A tryptophan on one of the target's β-strands lies at the centre of the site considered here, among other aromatic side chains and not far from an arginine and a glutamate. The target is a DUF4440 domain-containing protein from an Acidobacteriota bacterium, and the binder is a helical minibinder of 91 residues. Nothing has been measured: every structure and every effect described here comes from computational prediction.

The target sequence is: MALSLTPTIAATSKSFLLFFADDVEFYHDQGGVTLGRAALTDSIKKNICDKVTRELVPGTLQVHYMKGYGAVEMGVHRFHHPGHEDTEGVGEASFIHLWQYKDGAWKITRVISYDHHSAQKK

The starting binder sequence is: NLVEIVLAMFKAAIRGMFKDLGVDDKKGEEKVIEEVEEAMKKGDAEKVVDILNKALGYIPDNYAKTEEKKNKVAQYAVAFNEIVQMFAALQ

Predicted complex (target, then binder):
Amino acid sequence: MALSLTPTIAATSKSFLLFFADDVEFYHDQGGVTLGRAALTDSIKKNICDKVTRELVPGTLQVHYMKGYGAVEMGVHRFHHPGHEDTEGVGEASFIHLWQYKDGAWKITRVISYDHHSAQKK
Amino acid sequence: NLVEIVLAMFKAAIRGMFKDLGVDDKKGEEKVIEEVEEAMKKGDAEKVVDILNKALGYIPDNYAKTEEKKNKVAQYAVAFNEIVQMFAALQ
Repeated sequence: MALSLTPTIAATSKSFLLFFADDVEFYHDQGGVTLGRAALTDSIKKNICDKVTRELVPGTLQVHYMKGYGAVEMGVHRFHHPGHEDTEGVGEASFIHLWQYKDGAWKITRVISYDHHSAQKK
Repeated sequence: NLVEIVLAMFKAAIRGMFKDLGVDDKKGEEKVIEEVEEAMKKGDAEKVVDILNKALGYIPDNYAKTEEKKNKVAQYAVAFNEIVQMFAALQ
């Protein structure tokens, strides 16, 4: 059975990071670096929750095993701004999630989000 | 109902993982599904993740010895994260 993964549901700060490691590093091409899950949670609460919903763009997801570490996930996602589409538009970016398999658990240890641009006016 | 759709996605992913990795443990597969459903009824997304990570950890240790099968486990970890984000957003 094929999975559909194209929801536009509002995220909460806690739900967004449930698979994230405590020492995650987040690298944003325009926002800089956020270190640690606590700091990243605060940033998502301030900037994302109740403002932005995330959509994984269909057909862009790739997952590749990394021997001795875990896996790399790559894709494109969009950010919708419900109620503010005229002023905020639809954002789009490429992302990388670095997953580590350690101590019987899969966790995201690094996030790279880059090539941020507006998709609405292209 | 959106919660029922998300539950169906979890069921499909869990069953797909057991099938793709050759895990012939129907009782264990159904237990994972039942525990996820119970946690979802309580709105406990953290418990859902704990259940899924136990399944993800058990499977590589016992059924995913090759890099190809380890890649399949990683694909399911990625899928579970996306489905969990959908569930948690409904809470």

The binder meets the target mainly through helices 3 and 4. Its L56, V73, A74 and A77 surround the central tryptophan, target W106, while its V49, F80 and V84 cover the loop bearing target L18 and F19. Helix 4 runs from target Y65 at one end of the site to target R54 at the other. Each round mutates the best design so far, called the template, and is judged against it. All mutations are in the binder.

Round 1 makes I51->V in helix 3, where the isoleucine has no consistent contact with the target. Predicted affinity decreases, and the binder can no longer be placed on the target with confidence. The interface contacts do not explain this, although removing a methyl group could loosen the binder's own packing.

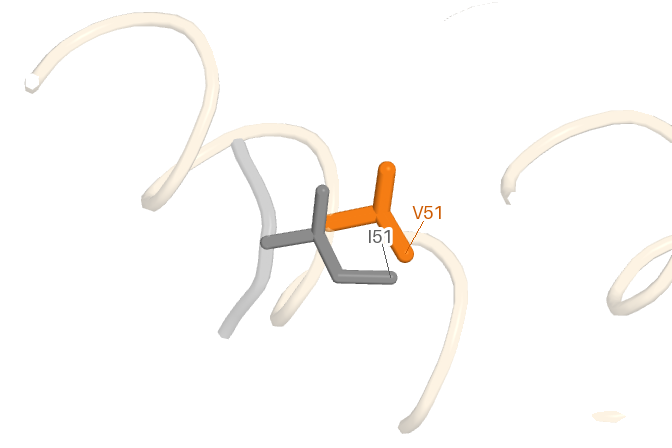
I51->V, with the old side chain in gray and the new in orange; target residues, blue in the close-ups, are too distant to appear here. Only one of the repeated predictions is pictured each time, with dashes for its possible hydrogen bonds; the text counts only contacts that most of the models share.

Round 2 introduces A77->Y in helix 4, replacing a methyl group that rests against target W99 and W106. The mutation is predicted to impair binding, and no reliable bound arrangement emerges. The space beside the tryptophans is probably too shallow for a phenol ring.

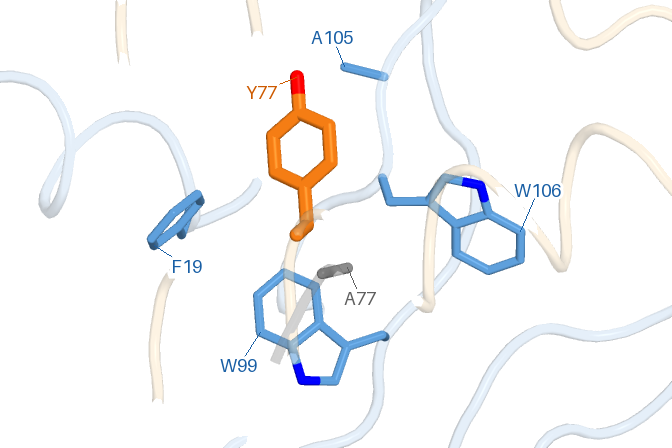
A77->Y beside target F19, W99, A105 and W106.

In round 3, A89->F enlarges a helix 4 residue that only grazes target I9, A10 and S15. Predicted affinity is essentially unchanged, so the template keeps its alanine. The ring lies against target P7, T8 and A10, and binder N71 trades its hydrogen bond to the backbone of target V63 for one to that of Y65. Binder E67 loses contact with target K67, and binder A77 with target W99, which may offset the added packing.

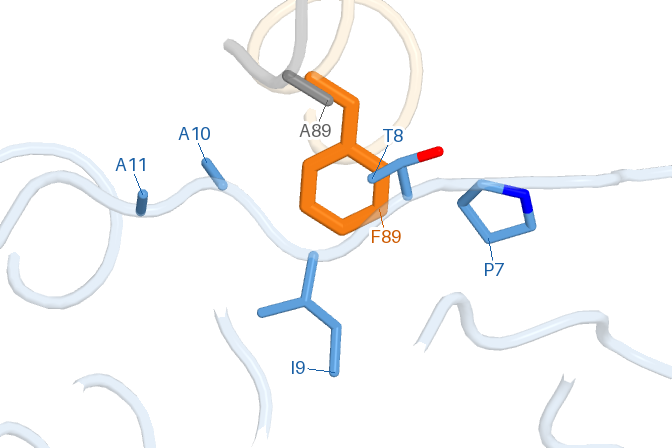
A89->F with target residues P7 to A11.

Round 4 combines L56->Q + E82->F. The leucine packs against target W106, and the glutamate forms a salt bridge with target R54 while lying near the like charge of target E73. The modelled interaction gets weaker, leaving no dependable structure of the complex. One mutation makes a hydrophobic contact polar and the other removes a charge pair, so either could be responsible.

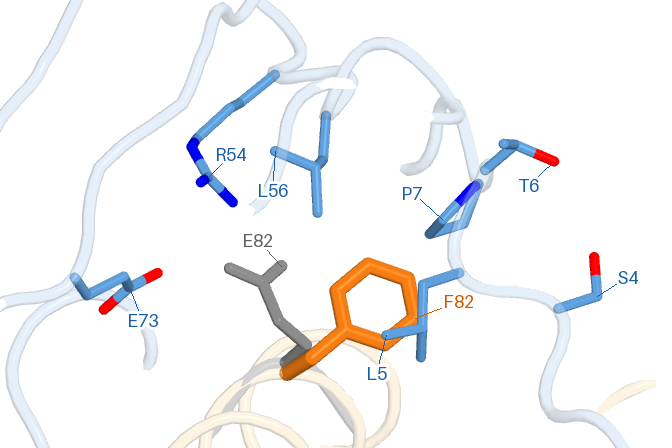
E82->F, overlaid on the template's pose, with target S4 to P7, R54, L56 and E73.

Round 5 pairs A45->G + E82->V, changing an alanine at the fringe of target L18 and the glutamate that pairs with target R54. The result is a predicted loss, with the binder's position uncertain. Valine cannot keep the salt bridge, and glycine tends to destabilize helices, but their effects cannot be separated here.

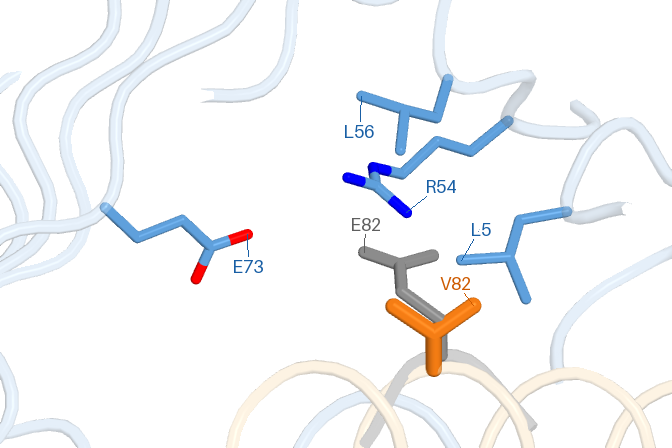
E82->V, superposed on the template's pose, near target L5, R54, L56 and E73.

The mutation in round 6 is N71->Q, at a helix 4 asparagine that hydrogen-bonds to the backbone of target V63 and leans on target Y65. Predicted affinity decreases, and the complex is no longer well defined. Glutamine offers the same amide one methylene farther out, which suggests that reach matters when the partner is a relatively fixed strand backbone.

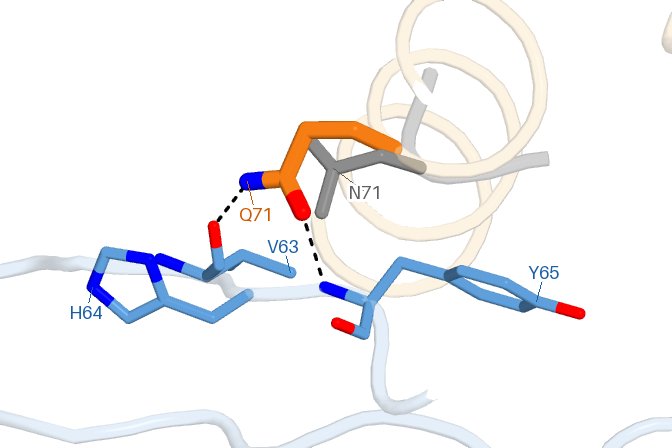
N71->Q alongside target V63, H64 and Y65.

Round 7 tests V49->S, at a helix 3 valine that sits against target L18 and F19. This is predicted to impair binding and yields no trustworthy placement. A small hydroxyl side chain is probably a poor substitute for a branched hydrocarbon on this nonpolar patch.

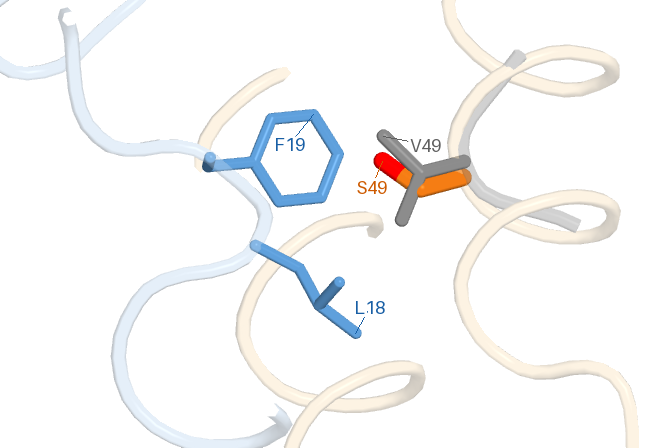
V49->S, laid over the template's pose, facing target L18 and F19.

In round 8, A79->R replaces a helix 4 alanine in only marginal contact with target L3. The modelled interaction weakens, and the prediction settles on no clear binding mode. So slight an original contact explains little, though a long, charged side chain may be hard to accommodate near the target's nonpolar N-terminal residues.

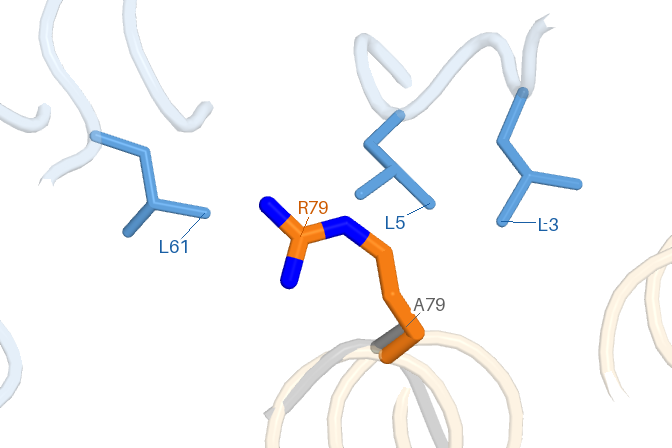
A79->R, overlaid on the template's pose, with target L3, L5 and L61.

Round 9 makes L56->Q alone, altering the leucine that lies on target W106. A predicted loss follows, again without a reliable complex. This mutation is therefore unfavorable even without its partner from round 4, most likely because an amide covers the indole less well than a hydrocarbon does.

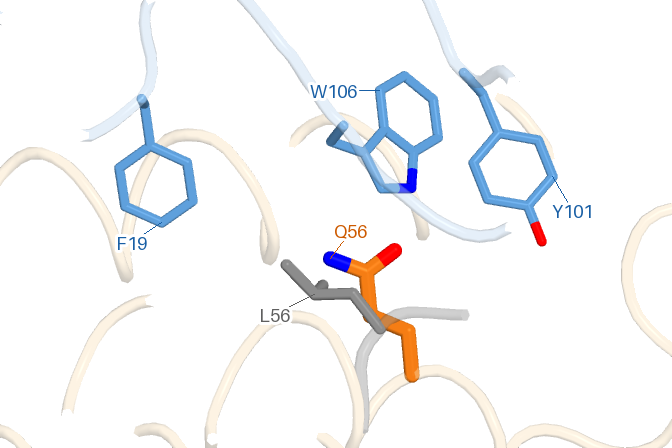
L56->Q, superposed on the template's pose, with target F19, Y101 and W106.

Round 10 reverses a charge with E67->K. The binder's glutamate touches target Y65 and target K67, which happens to share its number. Predicted affinity decreases, and the binder's placement becomes doubtful. Although the template shows no salt bridge here, a new positive charge beside the target's lysine could well be repelled.

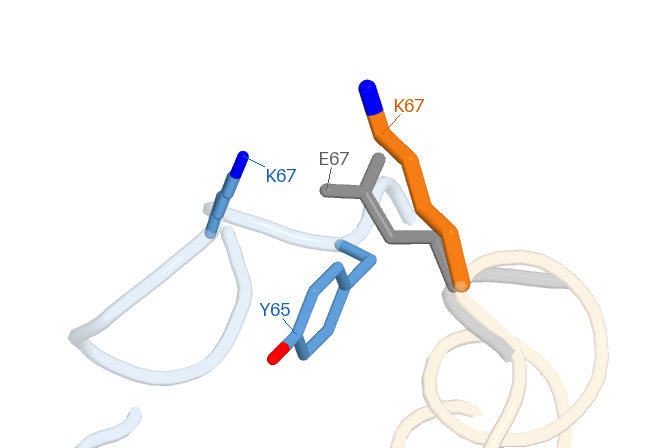
Binder E67->K, laid over the template's pose, next to target Y65 and K67.

Round 11 exchanges two asparagines, N53->I + N81->I. The first contacts target A105 and hydrogen-bonds to the backbone of target W106, and the second lies against target F19 and W99. Together the mutations are predicted to impair binding, and no convincing complex forms. An isoleucine side chain cannot supply that hydrogen bond, and its β-branch may fit poorly at either position, but neither mutation can be singled out.

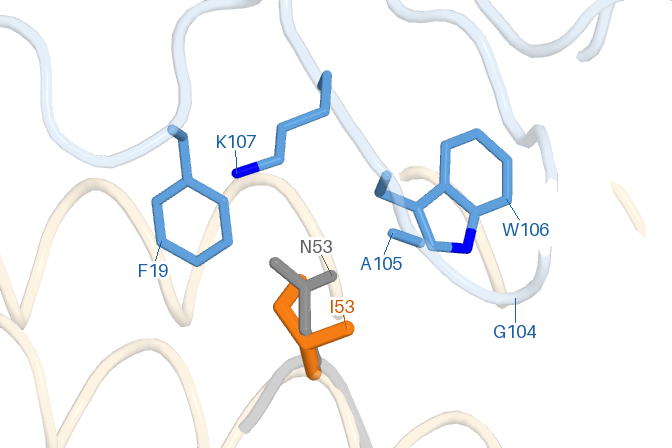
N53->I, overlaid on the template's pose, with target F19 and G104 to K107.

Round 12 makes Q85->M + M86->Q toward the end of helix 4. The glutamine hydrogen-bonds to target R54, and the methionine packs against target L5 and P7. Predicted affinity increases greatly, and this variant becomes the template. Binder M85 now rests on target F16, whereas binder Q86 only brushes target P7, and binder E67 loses its contact with target K67. A flexible thioether on an aromatic ring is plausibly worth more than a hydrogen bond that competes with water, but the gain belongs to the pair, since neither mutation is made alone.

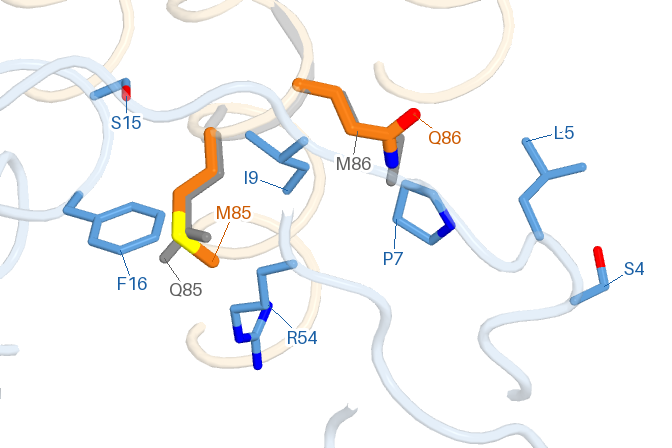
Q85->M + M86->Q among target S4, L5, P7, I9, S15, F16 and R54.

In round 13, the new template receives K70->Q, at a helix 4 lysine that lies along target Y65. The modelled interaction gets weaker. Glutamine still touches the tyrosine, and binder A79 even gains contact with target L3, so the contacts give no clear cause. Lysine's longer aliphatic stem or its positive charge may suit the ring better.

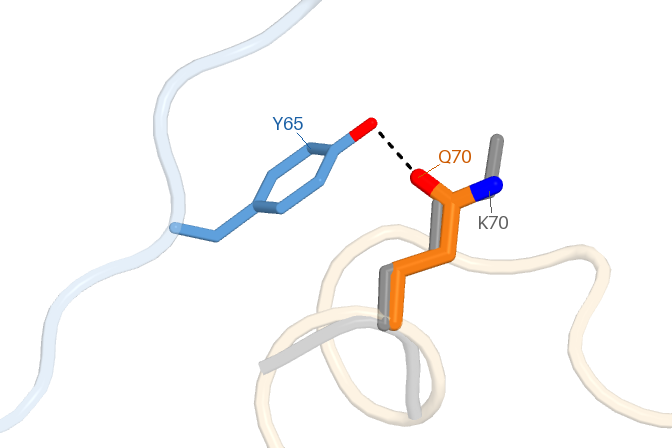
K70->Q against target Y65.

Round 14 introduces Q75->E, where the helix 4 glutamine packs against target V63. There is a predicted gain, and the glutamate is carried forward. It touches the same valine, with no contact changing elsewhere, so packing does not account for the difference. Because the two side chains are nearly identical in shape, an electrostatic effect is a reasonable guess.

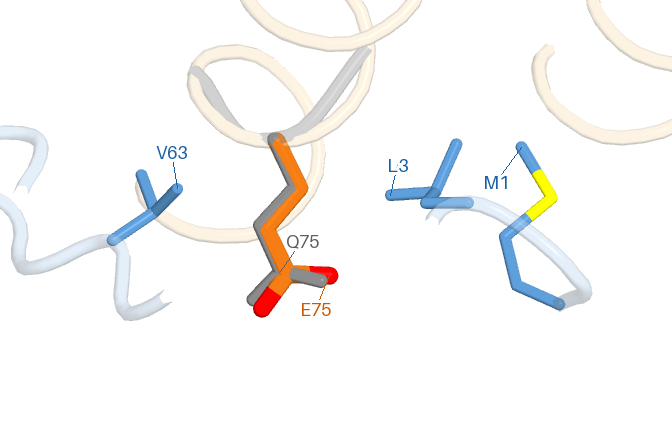
Q75->E with target M1, L3 and V63.

Round 15 places N81->P within helix 4, at the asparagine that meets target F19 and W99. Predicted affinity decreases sharply. Proline keeps those contacts, but on helix 3 binder A45 leaves target L18, and binder N53 loses both its packing on target A105 and its hydrogen bond to the backbone of target W106. Lacking a backbone NH, proline probably distorts helix 4 and changes how the neighbouring helix sits.

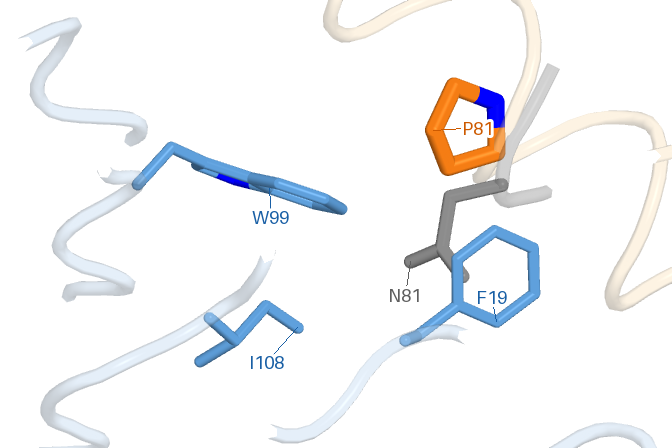
N81->P near target F19, W99 and I108.

Round 16 makes N81->D at the same position, again replacing the amide that rests on target F19 and W99. The mutation is predicted to impair binding. Aspartate retains the packing but brings a negative charge close to target E73. Elsewhere, binder D61 regains a hydrogen bond to target Y101 seen in the starting design, and binder A89 loses contact with target A10. Charge repulsion and the cost of partly burying a carboxylate are the likely penalties.

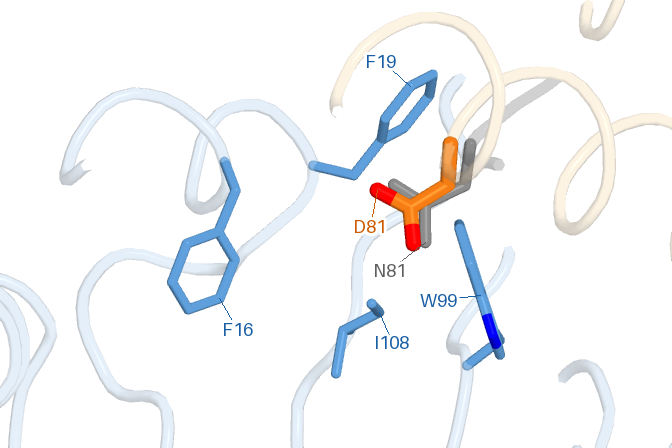
N81->D with target F16, F19, W99 and I108.

In round 17, A77->W substitutes an indole for the methyl group lying against target W99 and W106. The predicted loss is large. The new ring touches the same tryptophans, but the binder shifts: its N53 loses its hold on target A105 and the W106 backbone, its E46 replaces A45 against target L18, and its E82 meets target L56. Taken with the tyrosine of round 2, this suggests that a bulky residue here keeps the helices from seating properly.

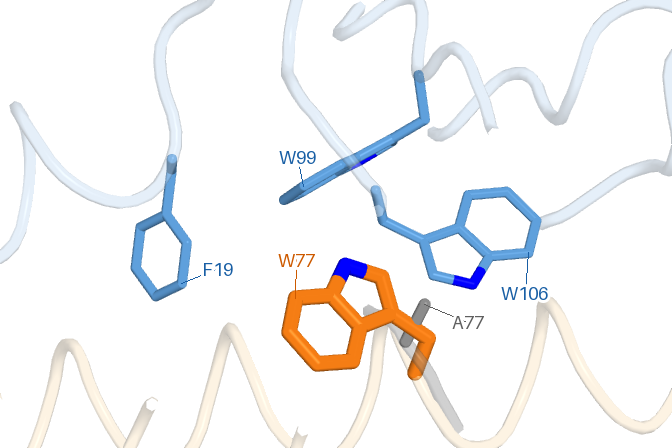
A77->W among target F19, W99 and W106.

Round 18 tests E82->T. In the current template this glutamate touches target T6 and forms the salt bridge with target R54, still close to target E73. The modelled interaction gets much weaker. Threonine makes no lasting contact with the target. Binder N53 also loses its hydrogen bond to target W106, binder A77 parts from target W99, and binder E46 takes over from A45 at target L18. The salt bridge appears to anchor helix 4 and outweigh any repulsion from the nearby acid, a reading consistent with rounds 4 and 5.

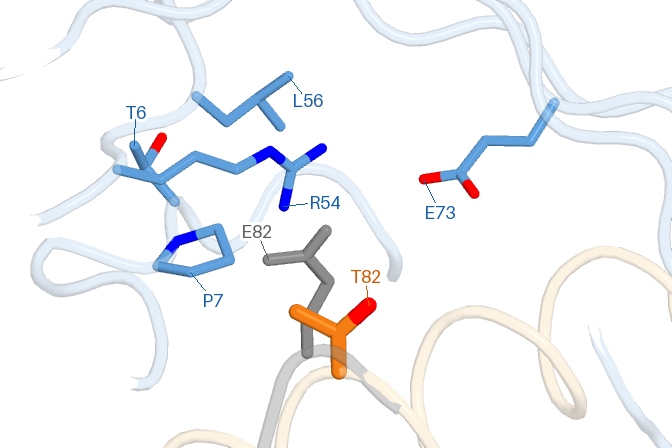
E82->T with target T6, P7, R54, L56 and E73.

Round 19 makes P60->F in helix 3, where the proline contacts target Y101. Predicted affinity increases, and the mutation joins the template. Phenylalanine keeps that contact and also reaches target Y65 and W106. Binder D61 recovers its hydrogen bond to target Y101, while binder N71 recovers its bond to the backbone of target V63 and packs against target H64. The ring probably fills an aromatic recess that proline cannot span, and removing proline may also relax the helix.

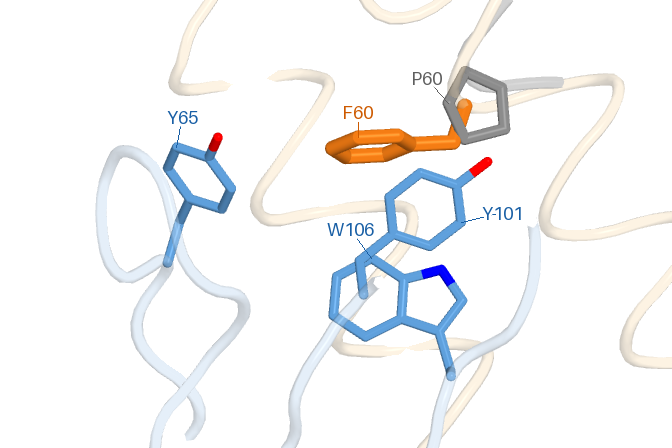
P60->F with target Y65, Y101 and W106.

The best design overall is that of round 19, which carries P60->F + Q75->E + Q85->M + M86->Q. Its predicted affinity is far higher than that of the starting binder, and its interface is modelled with confidence.

Its sequence is: NLVEIVLAMFKAAIRGMFKDLGVDDKKGEEKVIEEVEEAMKKGDAEKVVDILNKALGYIFDNYAKTEEKKNKVAEYAVAFNEIVMQFAALQ

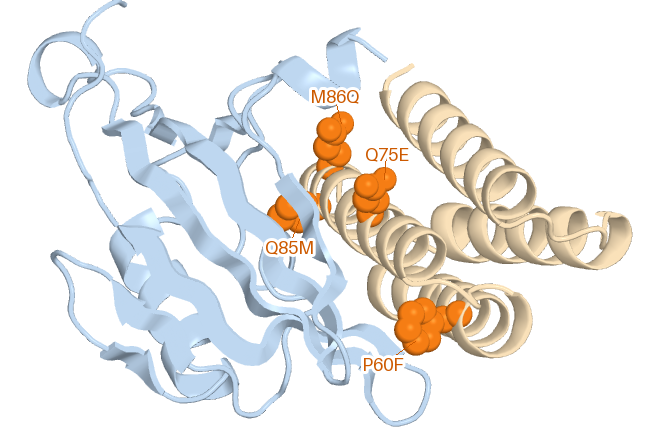
The whole final complex, with the target in pale blue, the binder in pale orange and the side chains that differ from the start as orange spheres.

For this target, the predictions favor nonpolar side chains sized to the space around each aromatic residue. Binder L56, V73 and A74 cover target W106, and an aromatic ring at binder position 60 extends that cover to target Y65 and Y101. Position 77, against target W99 and W106, is best left as a small alanine. Binder V49, F80 and V84 cover the loop at target L18 and F19, and binder V78 lies on the strands at target V63 and W99, although the roles of V73, A74, V78, F80 and V84 rest on modelled contacts alone. Toward the end of helix 4, the favored combination is a methionine at 85, reaching target F16, with a glutamine at 86, which touches target I9 in the final model.

Around this core, the predictions favor polar residues of particular length and charge: asparagines at binder positions 53 and 71 to bond with the target's backbone, a neutral asparagine at 81, and a glutamate at 82 to pair with target R54. They also prefer glutamate at binder positions 67 and 75 and lysine at 70, for less certain reasons. They disfavor polar replacements at 49 and 56, large rings at 77, arginine at 79, proline or aspartate at 81, a positive charge facing target K67, and loss of the salt bridge. Even shortening binder I51, which has no steady contact with the target, brings a predicted loss, so the residues behind the interface also deserve care.